The target is a transcription regulator with a PadR N-terminal domain. The binding site spans several of its helices, a pair of strands and the neighboring loops.

Target sequence: MATDRRASWLKGVLDLLVLSCLTEGESYGYAIAHTLDAAGLGHIKGGTLYPVLNRLEEAGLVRAEFRAAERGPGRRYYRLTDEGRATLRHQSAQWETFQDSVRRVLTTPGGER

The starting binder, a 66-residue minibinder: MSEEARRAAAELRRVYRRNARSYRRYERRIKRAGSKEERERIKEAFADRFFEFEEKMDALEKAIRR

Here is the predicted structure of the unmutated complex.
Amino acid sequence: MATDRRASWLKGVLDLLVLSCLTEGESYGYAIAHTLDAAGLGHIKGGTLYPVLNRLEEAGLVRAEFRAAERGPGRRYYRLTDEGRATLRHQSAQWETFQDSVRRVLTTPGGER
Amino acid sequence: MSEEARRAAAELRRVYRRNARSYRRYERRIKRAGSKEERERIKEAFADRFFEFEEKMDALEKAIRR
Repeated sequence: MATDRRASWLKGVLDLLVLSCLTEGESYGYAIAHTLDAAGLGHIKGGTLYPVLNRLEEAGLVRAEFRAAERGPGRRYYRLTDEGRATLRHQSAQWETFQDSVRRVLTTPGGER
Repeated sequence: MSEEARRAAAELRRVYRRNARSYRRYERRIKRAGSKEERERIKEAFADRFFEFEEKMDALEKAIRR
């Protein structure tokens, strides 16, 4: 009855991770999902990813544009706004502090207990 | 060109056409939407479709380059 807890844990951080995927330039939904999967965070479906992208767009943290390829259909590309970059920096620092706190609890021995 | 690459190229053209039609339909529905809630429903209804097109196009483009 073991459950993969990654999906549960990702809910709290996925917005931040999606922003981070856009630091090197614009990207599109499948490419973002592929990047996260390659990092070991598991397969992320479009039904999970697109609500995140929509929320970030409504918050003004990313901007979306449909771009056609030269001779084919395009993709909906996302890029960070200035506010998105600022939010990413701020929330990354907060996450680092949170992550350290979690690590300390998990590695603090309860041995005498 | 290999037969596999030729088949992939033909399929890619079909996928391109379907994706373009789907995106035009999406744009039209977003333009006509009368509320934020309706726009969100439209975005959700199309999300998996665009994801699937992107995945399929990426795979076919790689197959052609082989």

Nothing here is measured: both the structures and the effects on binding are computational predictions. Each design modifies the template, meaning the best binder so far. Replaced residues are always the binder's, and the partners they touch are the target's.

The first design combines Y16→R, E44→L and F51→M. Y16, on helix 1, rests on G72 and P73. On helix 2, E44 has no steady partner, while F51 sits against G29, Y30, A33, G46 and Y50. With these replacements we see tighter predicted binding, and the design becomes the template. R16 only grazes the loop, L44 meets G47 and P51, and M51 trades G29 for K45. Added nonpolar contact may help, though no single replacement can be credited.

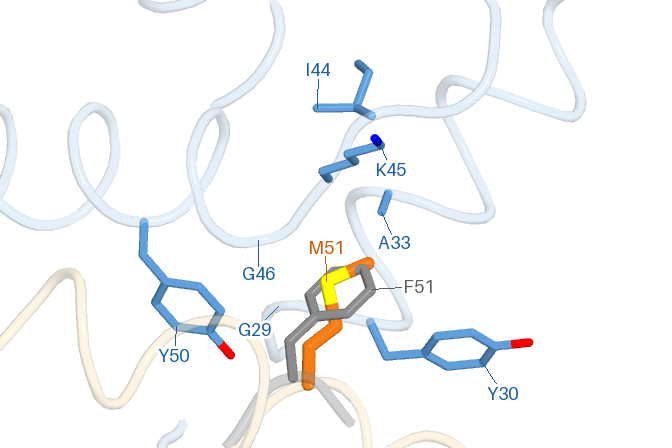
F51→M near target Y30, A33 and Y50, with the old side chain gray, the new one orange and target residues blue. Throughout, dashed lines are the polar contacts of just the one model drawn; the discussion ignores those that don't recur across predictions.

Next is A47→P, at a helix 2 alanine lying against G46 and Y50. This form is predicted to perform far worse than the template, with no reliable binding arrangement. Proline lacks a backbone amide hydrogen, so it probably distorts the helix right where it meets the target.

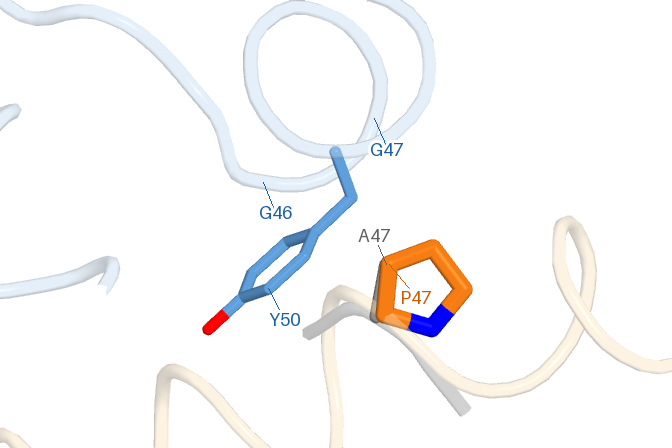
A47→P beside target G46, G47 and Y50.

Now take N19→S, E40→D and E55→K. N19 hydrogen-bonds to the G74 backbone, E40 sits near the like-charged E58, and E55 leans on Y30. In the computational screen, this set is predicted to strengthen binding, so it carries forward. S19 only brushes G74, D40 still faces E58, and K55 stays on Y30. These contacts don't explain the gain.

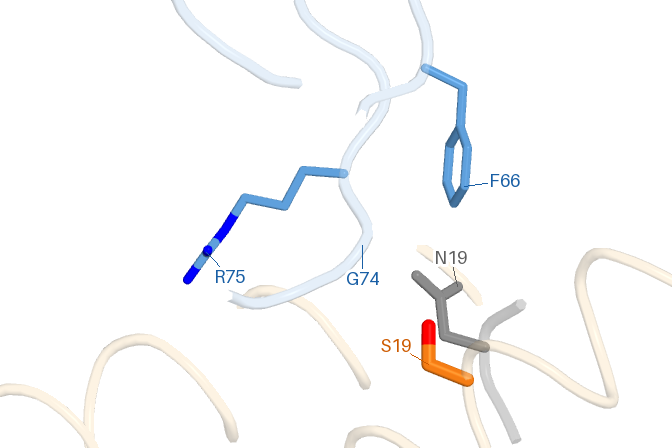
N19→S with target F66, G74 and R75.

M51→W, E54→M and M57→Y all fall on helix 2. M51 nestles among Y30, A33, Y50 and their neighbors. E54 touches Y28 and R75 and hydrogen-bonds to Y50 and the Y30 backbone, while M57 lies on R75. Introduce all three and predicted binding is much looser, with no trustworthy placement. The larger rings may crowd the site, and methionine cannot reproduce the glutamate's hydrogen bonds.

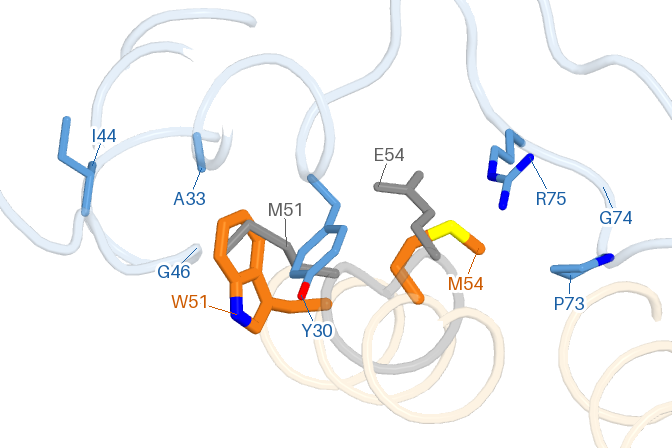
M51→W and E54→M with target Y30, A33, G46 and R75.

A20→E changes a helix 1 alanine that has no steady contact. Against the target, this form is expected to outperform the template, and it takes over. E20 reaches F66, A68 and A69 and hydrogen-bonds to the A69 backbone. Meanwhile, binder S19 bonds to the G74 backbone and binder Y23 picks up R76. The longer side chain seems to bridge a gap and anchor helix 1.

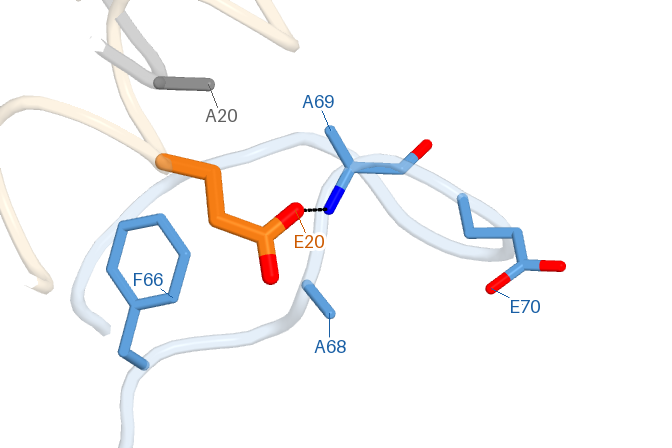
A20→E alongside target F66, A68, A69 and E70.

A10→R alters another helix 1 alanine without a steady partner. The screen predicts weaker binding, so A10 stays. R10 finds no partner either, and binder E20 loses A68. Any effect is presumably indirect.

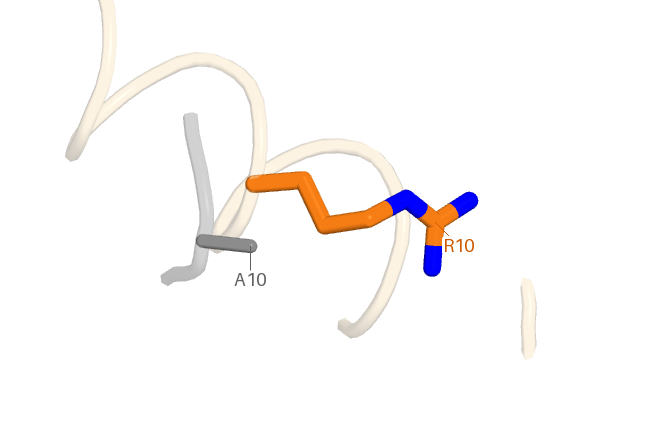
A10→R, with no target residue close enough to be drawn.

Consider R16→L with Y26→E. R16 lies on A69 and P73, near the like-charged R75, and Y26 just skims R76. If we introduce the pair, the model gives looser binding, and the template stands. L16 hardly reaches P73, E26 has no steady contact, and binder E20 loses F66, A68 and its hydrogen bond to A69. Loosening that anchor is a plausible cause.

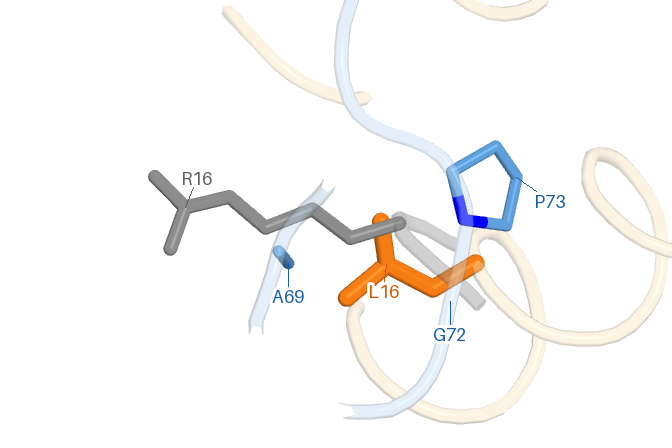
R16→L next to target A69, G72 and P73.

The next design carries Y23→F, D58→N and E61→Y. Y23 touches F66 and R76. D58 hydrogen-bonds to Y28 and rests on Y30, and both D58 and E61 form salt bridges with R75. This form fares far worse than the template in the prediction, and no dependable complex emerges. Removing both charges facing R75 could be responsible, but the other changes cloud the picture.

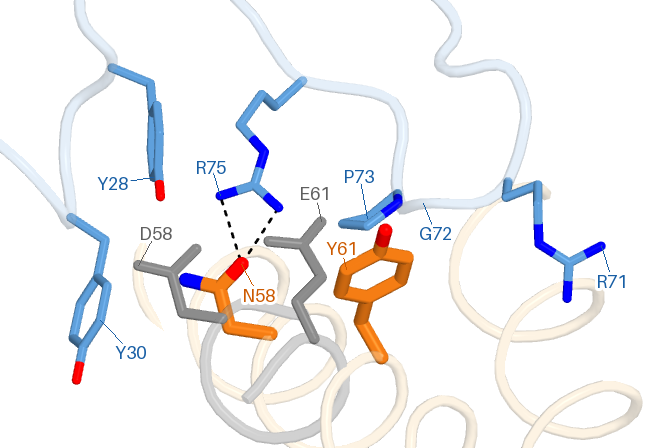
D58→N and E61→Y with target Y28, Y30 and R75.

F53→L and D58→A pair a position lacking steady contact with that same aspartate, which engages Y28, Y30 and R75. The screen predicts stronger binding, making this the new template. L53 remains off the interface, A58 keeps only Y30, and binder M51 now touches G29. The aspartate's polar contacts are evidently dispensable here, and a smaller residue may let the helix settle against Y30.

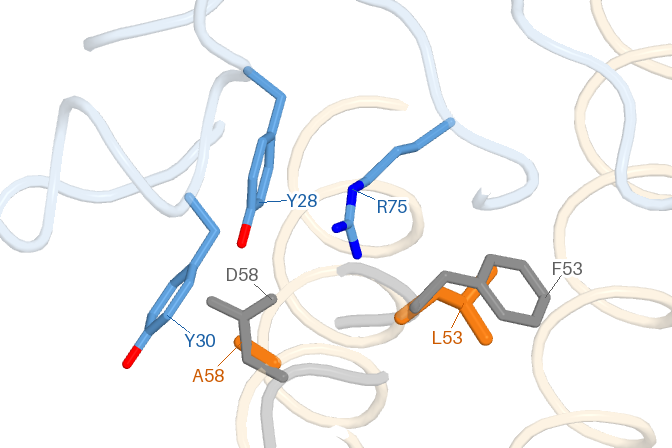
D58→A and F53→L with target Y28, Y30 and R75.

Then come R16→N, M51→L and A58→M. R16 touches P73, M51 contacts G29, Y30, A33, G46, L49 and Y50, and A58 sits on Y30. With these in place, predicted binding is much looser. N16 keeps P73, L51 gains K45 but loses G29, A33 and L49, and M58 extends to A31 and H34. Branched leucine may fit the hollow less well than flexible methionine, or the bulk at 58 may shift the helix.

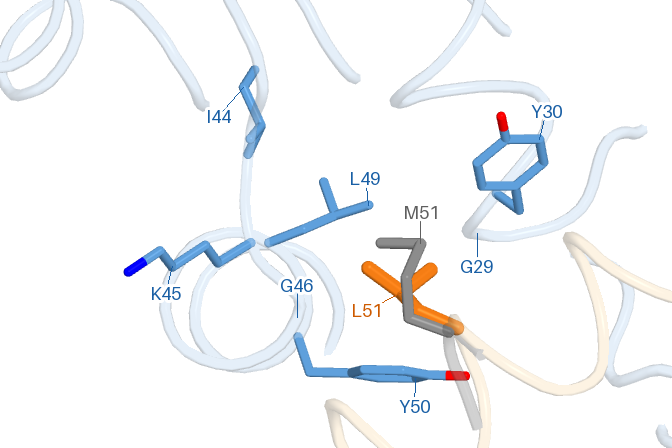
M51→L among target G29, Y30, G46, L49 and Y50.

E20→V, A47→G and E54→Y touch both helices. E20 holds the A69 backbone, A47 lies against G46 and Y50, and E54 hydrogen-bonds to Y50 and the backbone of G29 and Y30. The computed performance falls far below the template's, with no credible docking. Losing either carboxylate could do it, and glycine tends to destabilize helices.

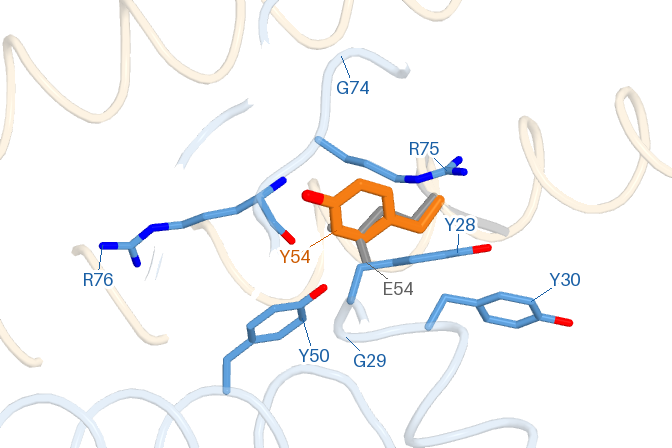
E54→Y laid onto the earlier design's pose, near target Y28, G29, Y30 and Y50.

E54→K changes that glutamate alone, with its bonds to G29, Y30 and Y50 and its contacts with Y28 and R75. The screen predicts greatly weakened binding, and the binder has no settled position. Lysine cannot accept hydrogen bonds from backbone amides, and it brings positive charge near R75. A need for the carboxylate would also fit the methionine and tyrosine designs.

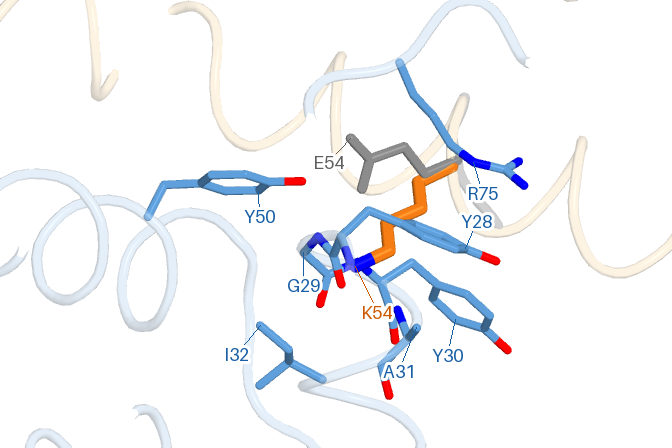
E54→K laid onto the earlier design's pose, near target G29, Y30, Y50 and R75.

Now try D40→P, D48→L and K55→Y. D40 is near E58, D48 hydrogen-bonds to the G46 and G47 backbone, and K55 leans on Y30. What we see is far looser predicted binding and no convincing complex. Proline may disturb helix 2, and leucine cannot make the aspartate's hydrogen bonds, but the effects can't be separated.

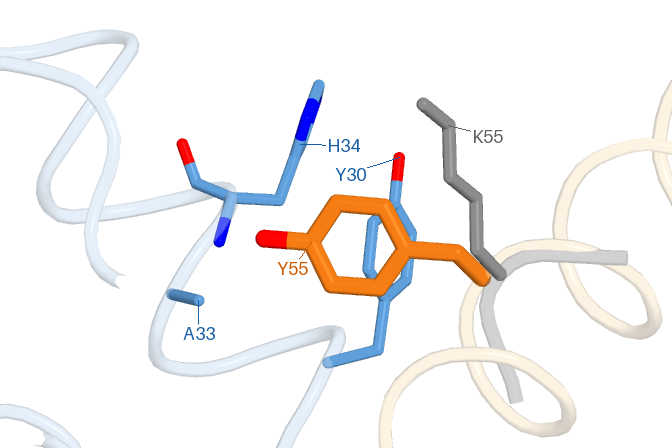
K55→Y laid onto the earlier design's pose, beside target Y30, A33 and H34.

Another design combines Y23→W, Y26→M and R49→K. Y23 contacts F66 and R76, Y26 skims R76, and R49 has no steady partner. This form is predicted to do better than the template and replaces it. W23 keeps both partners, while M26 and K49 make no steady contact. Binder R16 gains G74 and a hydrogen bond to the P73 backbone, although binder K43 lets go of N54 and E58. The broader indole ring may seat helix 1 better.

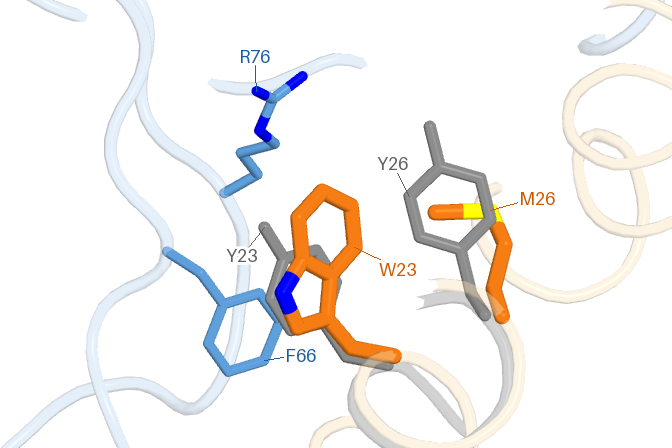
Y23→W and Y26→M with target F66 and R76.

Take R16→K, D40→E and M51→S together. R16 lies along A69, P73 and G74 and bonds to the P73 backbone, D40 faces E58, and M51 fills the hollow between Y30 and Y50. The screen predicts much weaker binding, without a reliable pose. Small, polar serine probably leaves that hollow empty, and lysine may not reproduce arginine's hold on the loop.

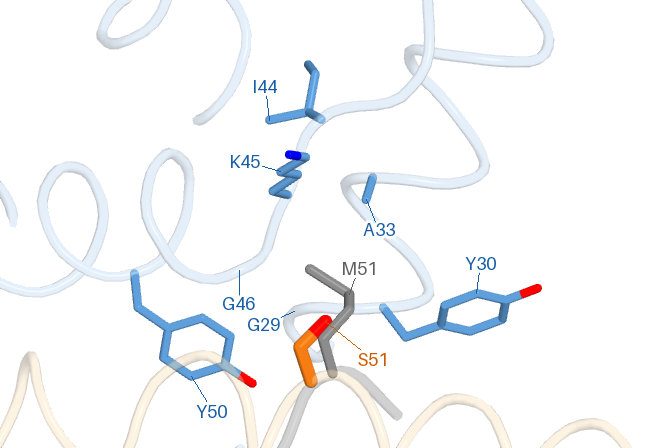
M51→S among target Y30, A33, G46 and Y50.

S19→D, E20→Q and E61→D replace a serine bonded to the G74 backbone, the anchor on F66, A68 and A69, and a salt-bridge partner of R75. Introduce them and modelled binding is far looser, so the template stays. D61 keeps the salt bridge, but D19 only grazes G74 and Q20 moves to P73. Binder R16 loses its hydrogen bond and binder W23 loses F66, suggesting that helix 1 slips.

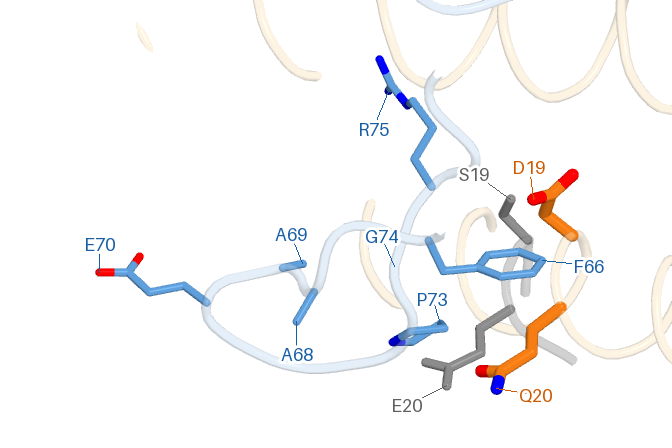
E20→Q and S19→D with target F66, A69, P73 and G74.

The best design overall is the template produced by Y23→W, Y26→M and R49→K. It also carries Y16→R, N19→S, A20→E, E40→D, E44→L, F51→M, F53→L, E55→K and D58→A. Its interface is confidently modelled, and it is predicted to bind far better than the starting binder.

Final sequence: MSEEARRAAAELRRVRRRSERSWRRMERRIKRAGSKEERDRIKLAFADKFMELEKKMAALEKAIRR

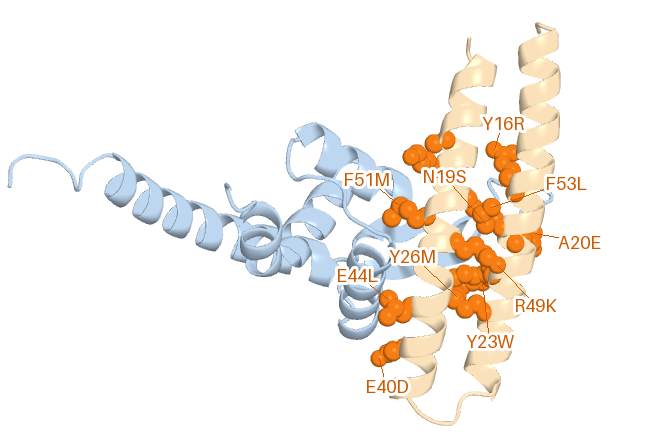
The whole final complex, with the target pale blue, the binder pale orange and side chains that differ from the start as orange spheres.

So what does this target want? On binder helix 2, the predictions favor glutamate at 54, bonding to target Y50 and the G29 and Y30 backbone, and alanine at 47, against target G46 and Y50. On helix 1, they favor glutamate at 20, reaching the target's A69 backbone. Those positions have support from single replacements.

From combined replacements, the predictions more tentatively favor methionine at binder position 51 for the hollow between target Y30 and Y50, alanine at 58, tryptophan at 23 against target F66 and R76, and arginine at 16 and serine at 19 along the target's P73 and G74. The best design also keeps binder D48 on the target's G46 and G47 backbone and an acid at 61 facing target R75.

They disfavor proline in the contact helix, losing the carboxylate at 20 or 54, and probably a bulky, branched or small polar substitute for methionine at 51. Even positions off the interface need checking, as the predicted cost of arginine at 10 shows.